Q: What is the target, and where does the binder sit on it?

A: It is a zinc ribbon domain-containing protein from Solirubrobacterales, possibly just one domain of it. The binder, a nanobody, sits on a mostly helical surface that mixes acidic, basic and hydrophobic side chains. All structures and binding effects here are computed, not measured.

Q: The target sequence is: MTMSDDDLHARRDALAARVADLTWDLGGLAYEMAIRDHFRLDVLVKRAAILQEADAELGEVERLLHMQETGTTGACRSCGAVHSRGAVFCWQCGAGLMEVQPAAP

The starting nanobody is: QVQLVESGGGLVRPGGSLRLSCAASGSTFSDYAMGWYRQAPGKQRELVARIYTLGLTGYADSVKGRFTISRDNAKNAVYLQMNSLKPEDTAVYYCNARLITPDIDDYWGQGTQVTVSS

Folding the sequences together gives this model.
């Protein structure tokens, strides 16, 4: 199942909004519980879990968007060949690719 | 259960002001974190401002310094004072009540339209 670029951006925006909402809510809950000197751990733990689920999904969508935008980490300035992250030399023409990302382990 | 009714929306020129009101009825109002959200056409509903039971407030970066949320527990009401309005503030504004429980229980009003246009 493949989402379009527009669908991925819409989902990213929705998840970002949800994560922001949940993050602020968790902070507000913790703050008021501290002021009241009465912590309800069951509320905090469950709300943190809900936030974690949304944040993980946002991370996955952002990973997919990054892959679509780059597919790889760059293109050779001499011949235009596309290169993986961390390449030092162009696989097609041999030109140096200084200042590229570190090679994967 | 809580029922929420928004009012105060309308058409205003850029730089103008509006005050939104949200009347709550039903369950104990003081047990809810209250908020204002907005949704422009084709966009996601977004948090604008939230106010917790003891008065802690938070604002979206885009509205900080221009909008002020407040609550009156005696009147079961929440307000959003919107100053220095911009065209990008155009949206349907929704009042939200969120019960402080382990799972999220949200209650929403019907929305009130705010239009900022010259």
């Amino acid at each position: 199942m493949t989402m379009s670029d527009d669908d991925l951006h819409a989902r990213r925006d929705a998840l970002a909004a949800r994560v922001a909402d949940l993050t602020w809510d968790l902070g507000g809950l913790a703050y008021e519980m501290a002021i009241r000197d009465h912590f309800r751990l069951d509320v905090l733990v469950k709300r943190a879990a809900i936030l974690q689920e949304a944040d993980a999904e946002l991370g996955e969508v952002e990973r997919l968007l990054h892959m679509q935008e780059t597919g790889t980490t760059g293109a050779c300035r001499s011949c235009g060949a596309v290169h993986s992250r961390g390449a030092v030399f162009c696989w097609q023409c041999g030109a140096g690719l200084m200042e590229v990302q570190p090679a994967a382990p | 259960q809580v029922q929420l009714v928004e009012s105060g929306g309308g058409l205003v020129r850029p730089g103008g002001s509006l005050r939104l009101s949200c009347a709550a009825s039903g369950s104990t109002f003081s047990d809810y974190a209250m908020g204002w959200y907005r949704q422009a056409p084709g966009k996601q509903r977004e948090l604008v401002a939230r106010i917790y039971t003891l008065g802690l407030t938070g604002y979206a970066d885009s509205v900080k310094g221009r909008f002020t949320i407040s609550r009156d527990n005696a009147k079961n009401a929440v307000y959003l004072q919107m100053n220095s309005l911009k065209p990008e503030d155009t949206a349907v504004y929704y009042c939200n009540a969120r019960l402080i429980t382990p799972d999220i229980d949200d209650y929403w009003g019907q929305g009130t339209q705010v239009t900022v246009s010259s």

How do they meet?

A: Numbering runs sequentially along each chain, with no antibody scheme. The binder's CDR2 loop lies along the target from W24 to R36. Binder R50 and R98 form salt bridges with target D21, and R98 also with D25. The rest of CDR3 reaches target L22, L29 and the stretch from D42 to I50, while framework residues touch target D13, A14, D21 and W24.

Q: Each variant is compared with the running best, initially this design, and every substitution is in the binder. Characterise the effect of L to R at position 56.

A: Predicted binding suffers badly. This CDR2 leucine packs against target G28 and Y31, and the arginine variant has no reliable pose. A long, charged side chain probably fits poorly on that nonpolar patch.

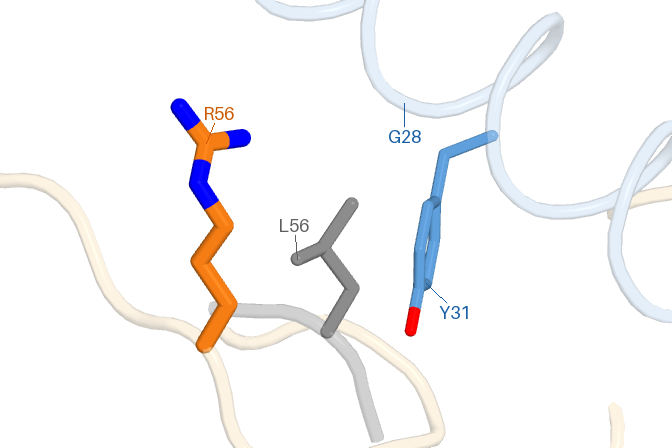
L to R at position 56, with the old side chain gray, the new one orange, and target G28 and Y31 blue. Throughout, dashed lines are the polar contacts of just the one model drawn; a bond that most other predictions lack is treated as absent in the text.

Q: In which direction does L to K at position 54 push binding?

A: Downward, in the prediction. This CDR2 leucine packs on target E32 and R36 and hydrogen-bonds to E32 through its backbone. Lysine only grazes target Y31 and I35, and binder Y52 and P102 also lose contacts. Its positive charge may be unwelcome near R36.

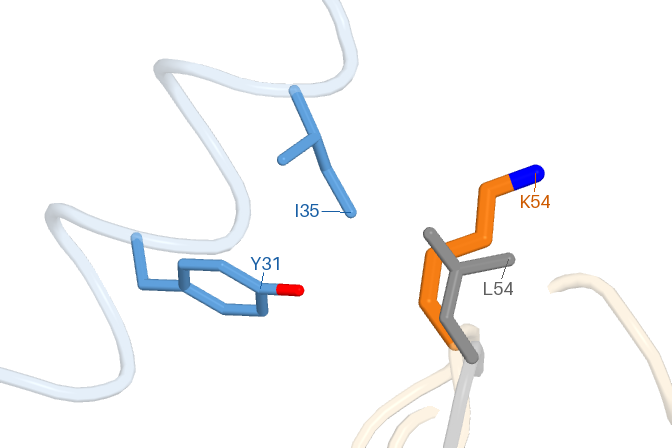
L to K at position 54 near target Y31 and I35, with the old binder laid onto the new pose.

Q: Is binding lost with L to Y at position 54 plus T to S at position 101?

A: No, it is predicted to improve, and this variant becomes the running best. Tyrosine keeps the leucine's contacts and adds a hydrogen bond to target R36, plausibly because it offers both a broad ring and a polar tip. In CDR3, serine retains threonine's backbone hydrogen bond to target R47. The visible gain is at 54, but neither substitution is tested alone.

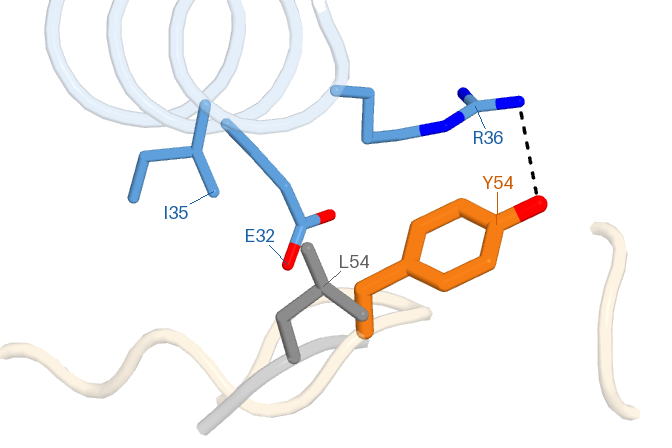
L to Y at position 54, beside target E32, I35 and R36.

Q: What is the effect of P to L at position 102?

A: Computed binding falls sharply. This CDR3 proline rests against target D42, V43 and K46, with a backbone hydrogen bond to R47. With leucine, the complex cannot be placed with confidence. Proline's ring restricts the backbone, so it may hold the loop in a shape that fits.

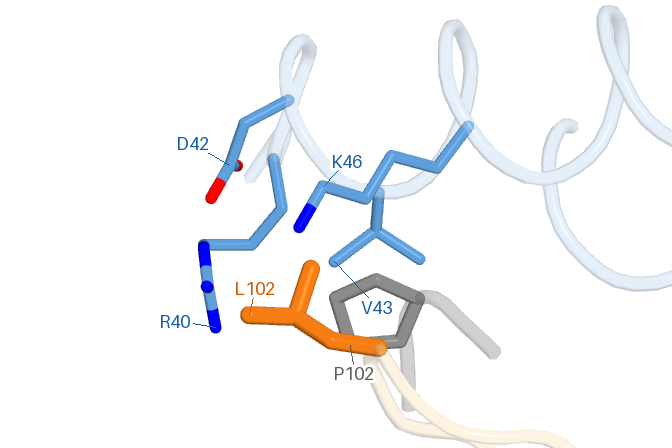
P to L at position 102, with target R40, D42, V43 and K46.

Q: Which way does G to R at position 55 move binding?

A: Nowhere much; predicted binding stays put, and the glycine is kept. It hardly reaches target E32, whereas arginine makes a backbone hydrogen bond there and packs on target I35. Binder Y54 meanwhile loses its hydrogen bond to target R36, so gains and losses may cancel.

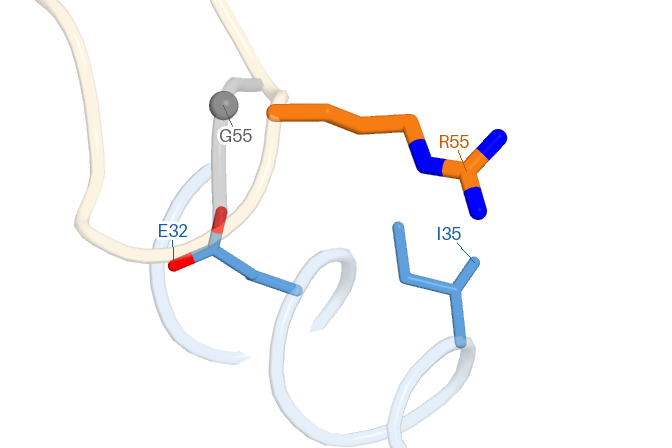
G to R at position 55, near target E32 and I35.

Q: Does binding decline with G to R at position 58 and D to E at position 103?

A: Yes, steeply, according to the prediction. In CDR2, arginine packs on target W24, which glycine only brushes. In CDR3, glutamate preserves aspartate's salt bridge to target K46. These contacts do not explain the drop, and neither substitution can be singled out.

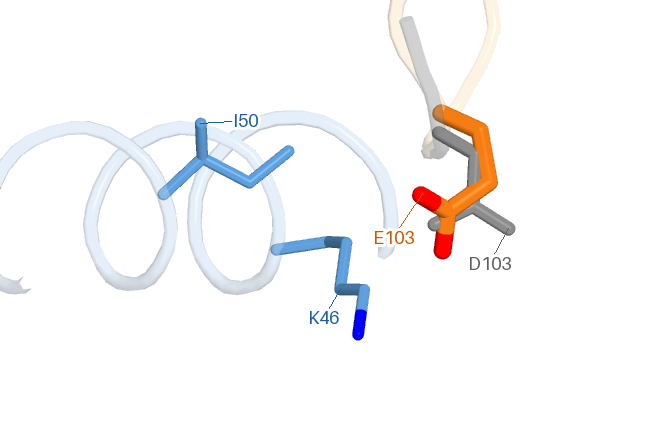
D to E at position 103, with target K46 and I50.

Q: Characterise Y to Q at position 54 together with R to E at position 98.

A: Modelled binding is far weaker. Glutamine gives up the tyrosine's contacts with target E32 and R36 and lies against I35. Glutamate at 98 abandons target D21 and D25, packing on L29 and pairing with R47 instead. The pose shifts: binder D31 and R50 gain salt bridges to target R36 and D25 respectively, while binder Y37 leaves target D21. The charge reversal may drive this, though the pair cannot establish that.

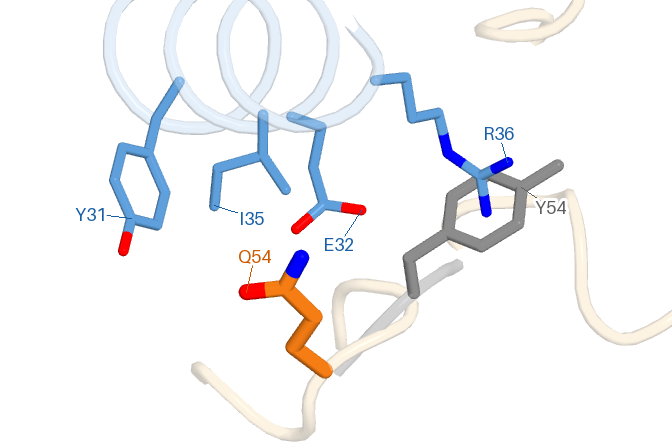
Y to Q at position 54, with target Y31, E32, I35 and R36.

Q: Where do Y to L at position 52 and S to R at position 101 take binding?

A: Far downward, as computed. The CDR2 tyrosine hydrogen-bonds to target D25 and lies across G28, L29 and E32, while the serine's backbone bonds to target R47. No dependable pose remains. Leucine lacks the ring and hydroxyl, and arginine brings positive charge near R47, so either could be responsible.

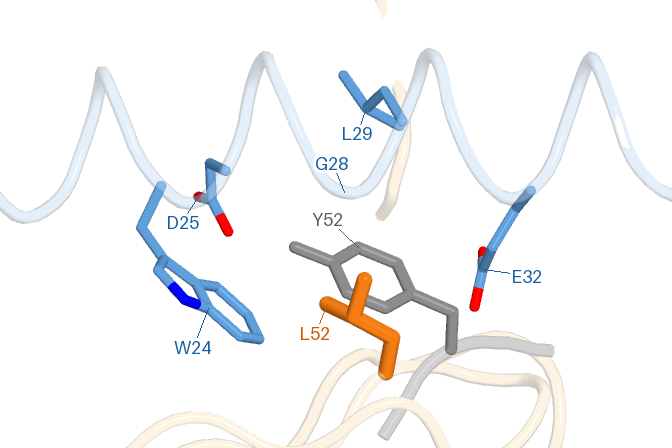
Y to L at position 52, with target W24, D25, G28, L29 and E32.

Q: Is binding lost with Y to W at position 54 and P to V at position 102?

A: Yes, a large loss is predicted. Tryptophan keeps the contacts with target E32 and the packing on R36, but not the hydrogen bond to R36. Valine still touches target V43 and K46 but lets go of D42 and R47. Binder Y52 also loses its hydrogen bond to target D25, and binder D103 its salt bridge to K46. This fits a shaping role for proline, although tryptophan may contribute.

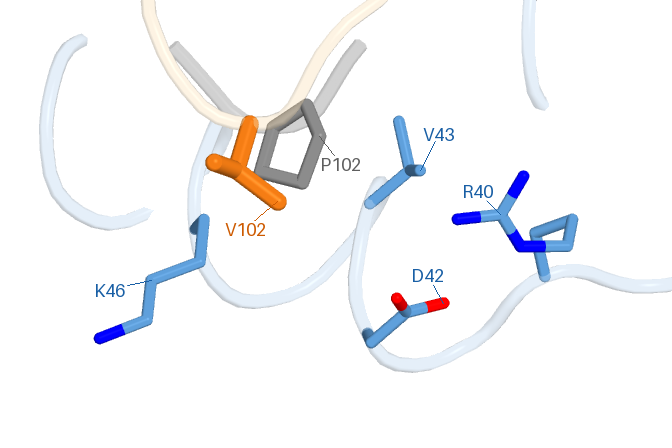
P to V at position 102, with target R40, D42, V43 and K46.

Q: What is the effect of Y to N at position 54 with D to W at position 103?

A: Binding is expected to suffer heavily. The shorter asparagine holds target E32 but no longer reaches R36. Tryptophan packs on target K46 but cannot supply aspartate's salt bridge. Binder P102 loses its contacts with target D42 and R47, and new packing of binder A60 on target W24 apparently does not compensate. Both loops lose contacts, so the cause is unresolved.

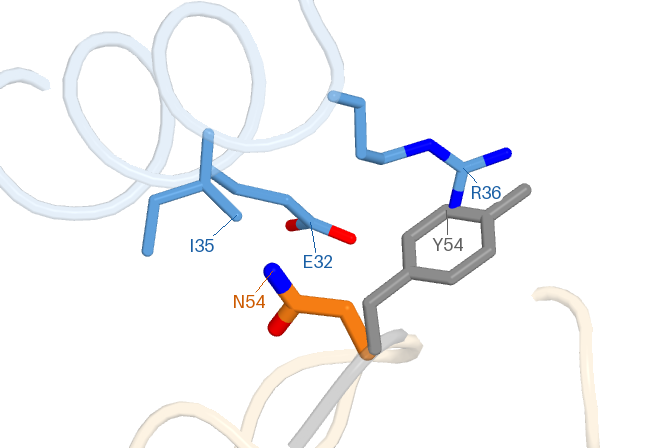
Y to N at position 54, with target E32, I35 and R36.

Q: In which direction does L to V at position 56 push binding?

A: Upward, by prediction, making this the running best. Leucine packs on target G28 and Y31; valine packs on Y31 and E32 and adds a backbone hydrogen bond to E32. The smaller hydrophobic side chain may let the loop settle closer. Binder Q44 also gains contact with target A17. Binder Y54 loses its hydrogen bond to target R36, which suggests that bond is dispensable.

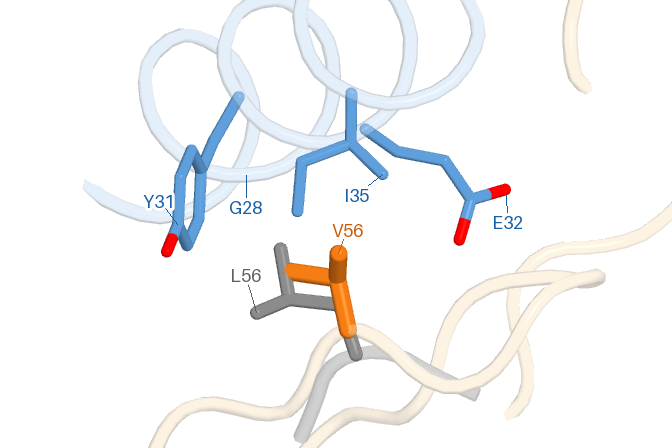
L to V at position 56, with target G28, Y31, E32 and I35.

Q: Does binding decline with Y to R at position 52 and R to H at position 98?

A: Yes, predicted binding drops sharply. The tyrosine and arginine both engage target D25, and without them no convincing pose emerges. Arginine at 52 probably cannot reproduce the ring's fit over target G28 and L29, while histidine, short and mostly neutral, is a poor partner for target D21 and D25. Their shares cannot be separated.

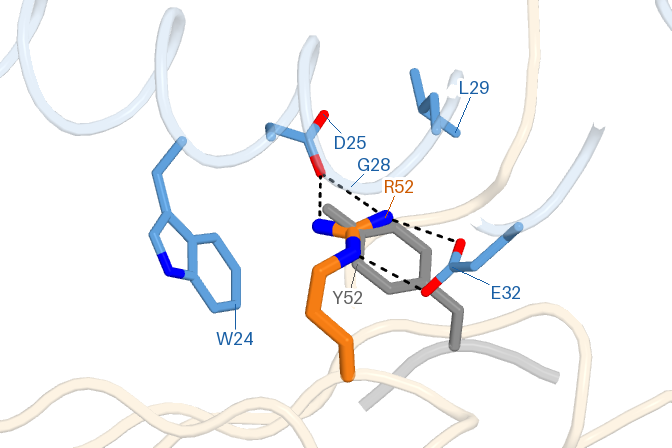
Y to R at position 52, with target W24, D25, G28, L29 and E32.

Q: Characterise R to E at position 98 on its own.

A: Computed binding suffers severely. Arginine's salt bridges to target D21 and D25 give way to a complex with no trustworthy pose. An acid facing these aspartates is likely repelled, which also fits the earlier variant where E98 turns toward target R47.

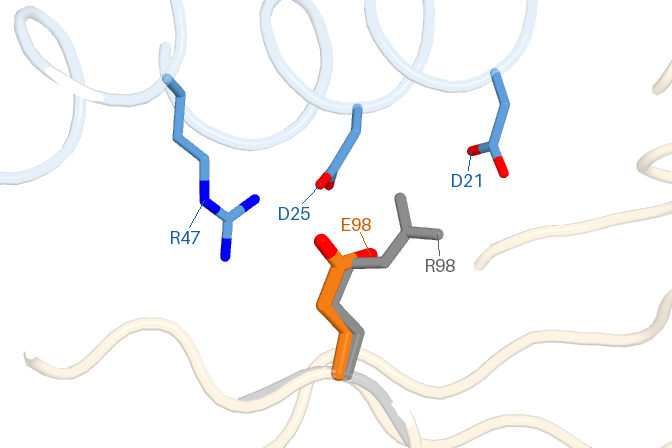
R to E at position 98, with target D21, D25 and R47 and the variant laid onto the earlier design's pose.

Q: Which way does Y to T at position 52 move binding?

A: Steeply downward, in the model. Tyrosine hydrogen-bonds to both the side chain and backbone of target D25 while covering G28, L29 and E32. With threonine, the binder's placement is uncertain. A hydroxyl alone appears insufficient without the ring's reach and surface.

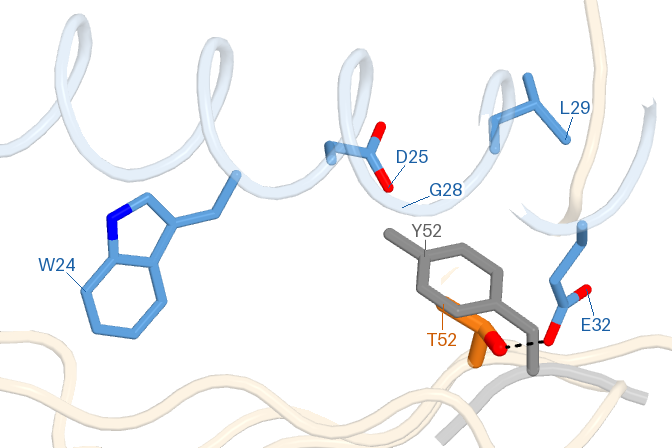
Y to T at position 52, with target W24, D25, G28, L29 and E32.

Q: Is binding lost with Y to R at position 54 and S to A at position 101?

A: Yes, the predicted decline is large. The tyrosine packs on target E32 and R36, the serine's backbone bonds to target R47, and the variant yields no reliable pose. Alanine could in principle keep a backbone bond, and arginine echoes the lysine result at 54. That points toward positive charge near R36 without isolating it.

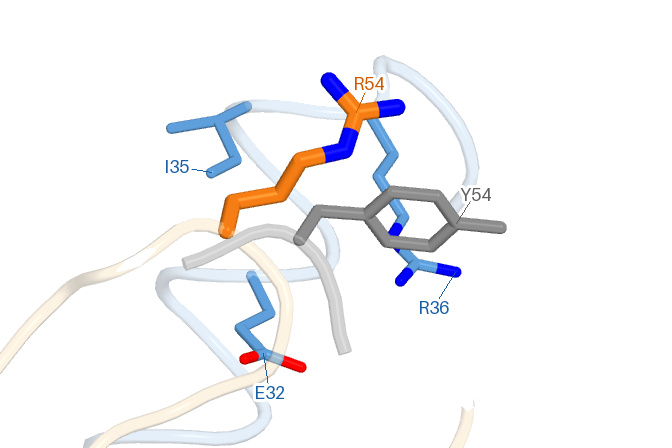
Y to R at position 54, with target E32, I35 and R36.

Q: What is the effect of Y to H at position 52 with V to F at position 56?

A: Predicted binding suffers. Histidine covers the tyrosine's patch and touches target W24, but loses the hydrogen bonds to D25. Phenylalanine keeps valine's contacts and adds target W24 and G28. In the framework, binder Y37 leaves target D21 and binder Q44 leaves D13. A ring at 52 may explain why the loss is milder than with threonine, though the phenylalanine complicates the comparison.

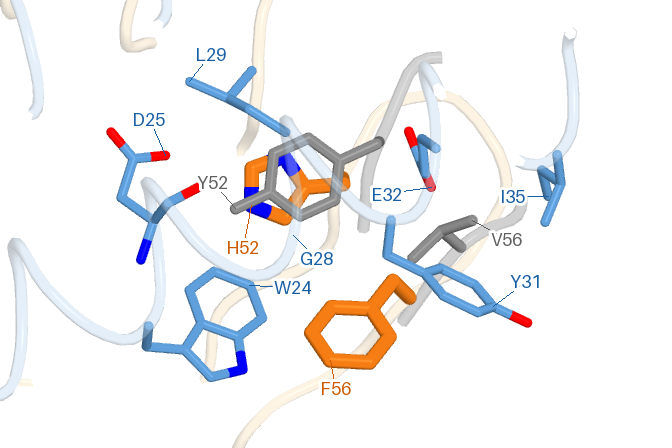
Y to H at position 52 and V to F at position 56, with target W24, D25, G28, Y31 and E32.

Q: Where do I to W at position 100 and P to W at position 102 take binding?

A: Far downward, as predicted. The isoleucine packs on target L29 and bonds through its backbone to R40, while the proline sits against D42, V43 and K46. No credible pose survives. The bulky rings may crowd CDR3, though losing proline could be enough.

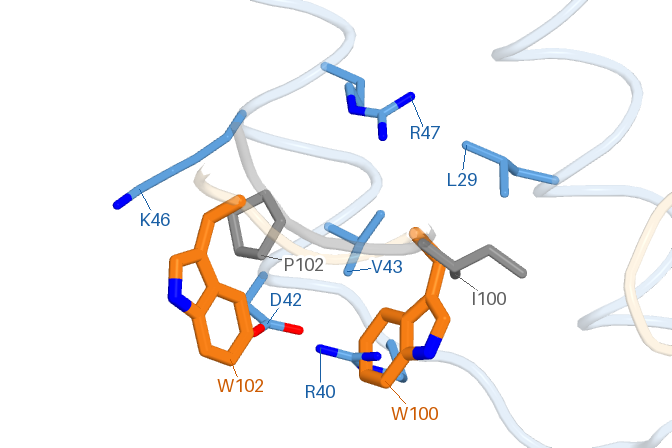
I to W at position 100 and P to W at position 102, near target L29, R40, V43 and K46, with the variant laid onto the earlier design's pose.

Q: Which design is best overall?

A: The one carrying L to Y at position 54, L to V at position 56 and T to S at position 101. Its predicted binding is far better than the starting design's, with moderate confidence in the modelled interface.

Its sequence is: QVQLVESGGGLVRPGGSLRLSCAASGSTFSDYAMGWYRQAPGKQRELVARIYTYGVTGYADSVKGRFTISRDNAKNAVYLQMNSLKPEDTAVYYCNARLISPDIDDYWGQGTQVTVSS

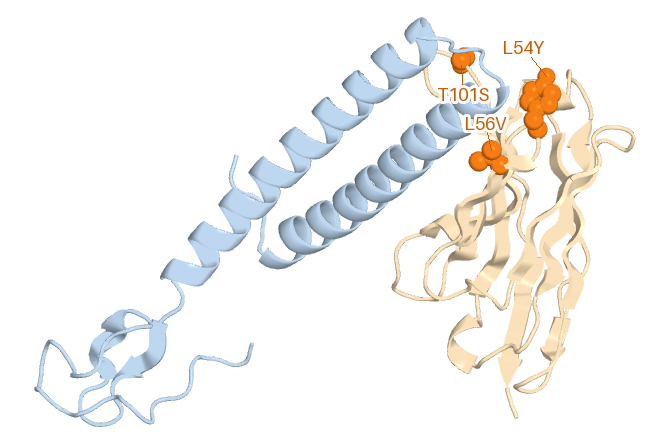
The whole final complex, with the target pale blue, the binder pale orange and the side chains that differ from the start as orange spheres.

Q: What does this target want from a binder?

A: The predictions favor positive charge facing target D21 and D25, supplied by binder R98 and R50, the latter never varied. In CDR2, they favor tyrosine at 52, reaching target D25 across G28 and L29; tyrosine at 54 against target E32 and R36, though its benefit appears only alongside serine at 101; and a compact hydrophobic residue at 56 beside target Y31. Backbone hydrogen bonds from this loop converge on target E32.

In CDR3, they favor proline at 102, with the loop's backbone bonding to target R47. Binder I100 and I104 provide hydrophobic packing on target L29, L22 and I50, although neither is tested alone.

They disfavor an acid at 98, positive charge at 54 or 56, and replacing Y52 or P102. Position 55 tolerates arginine, but with no predicted gain.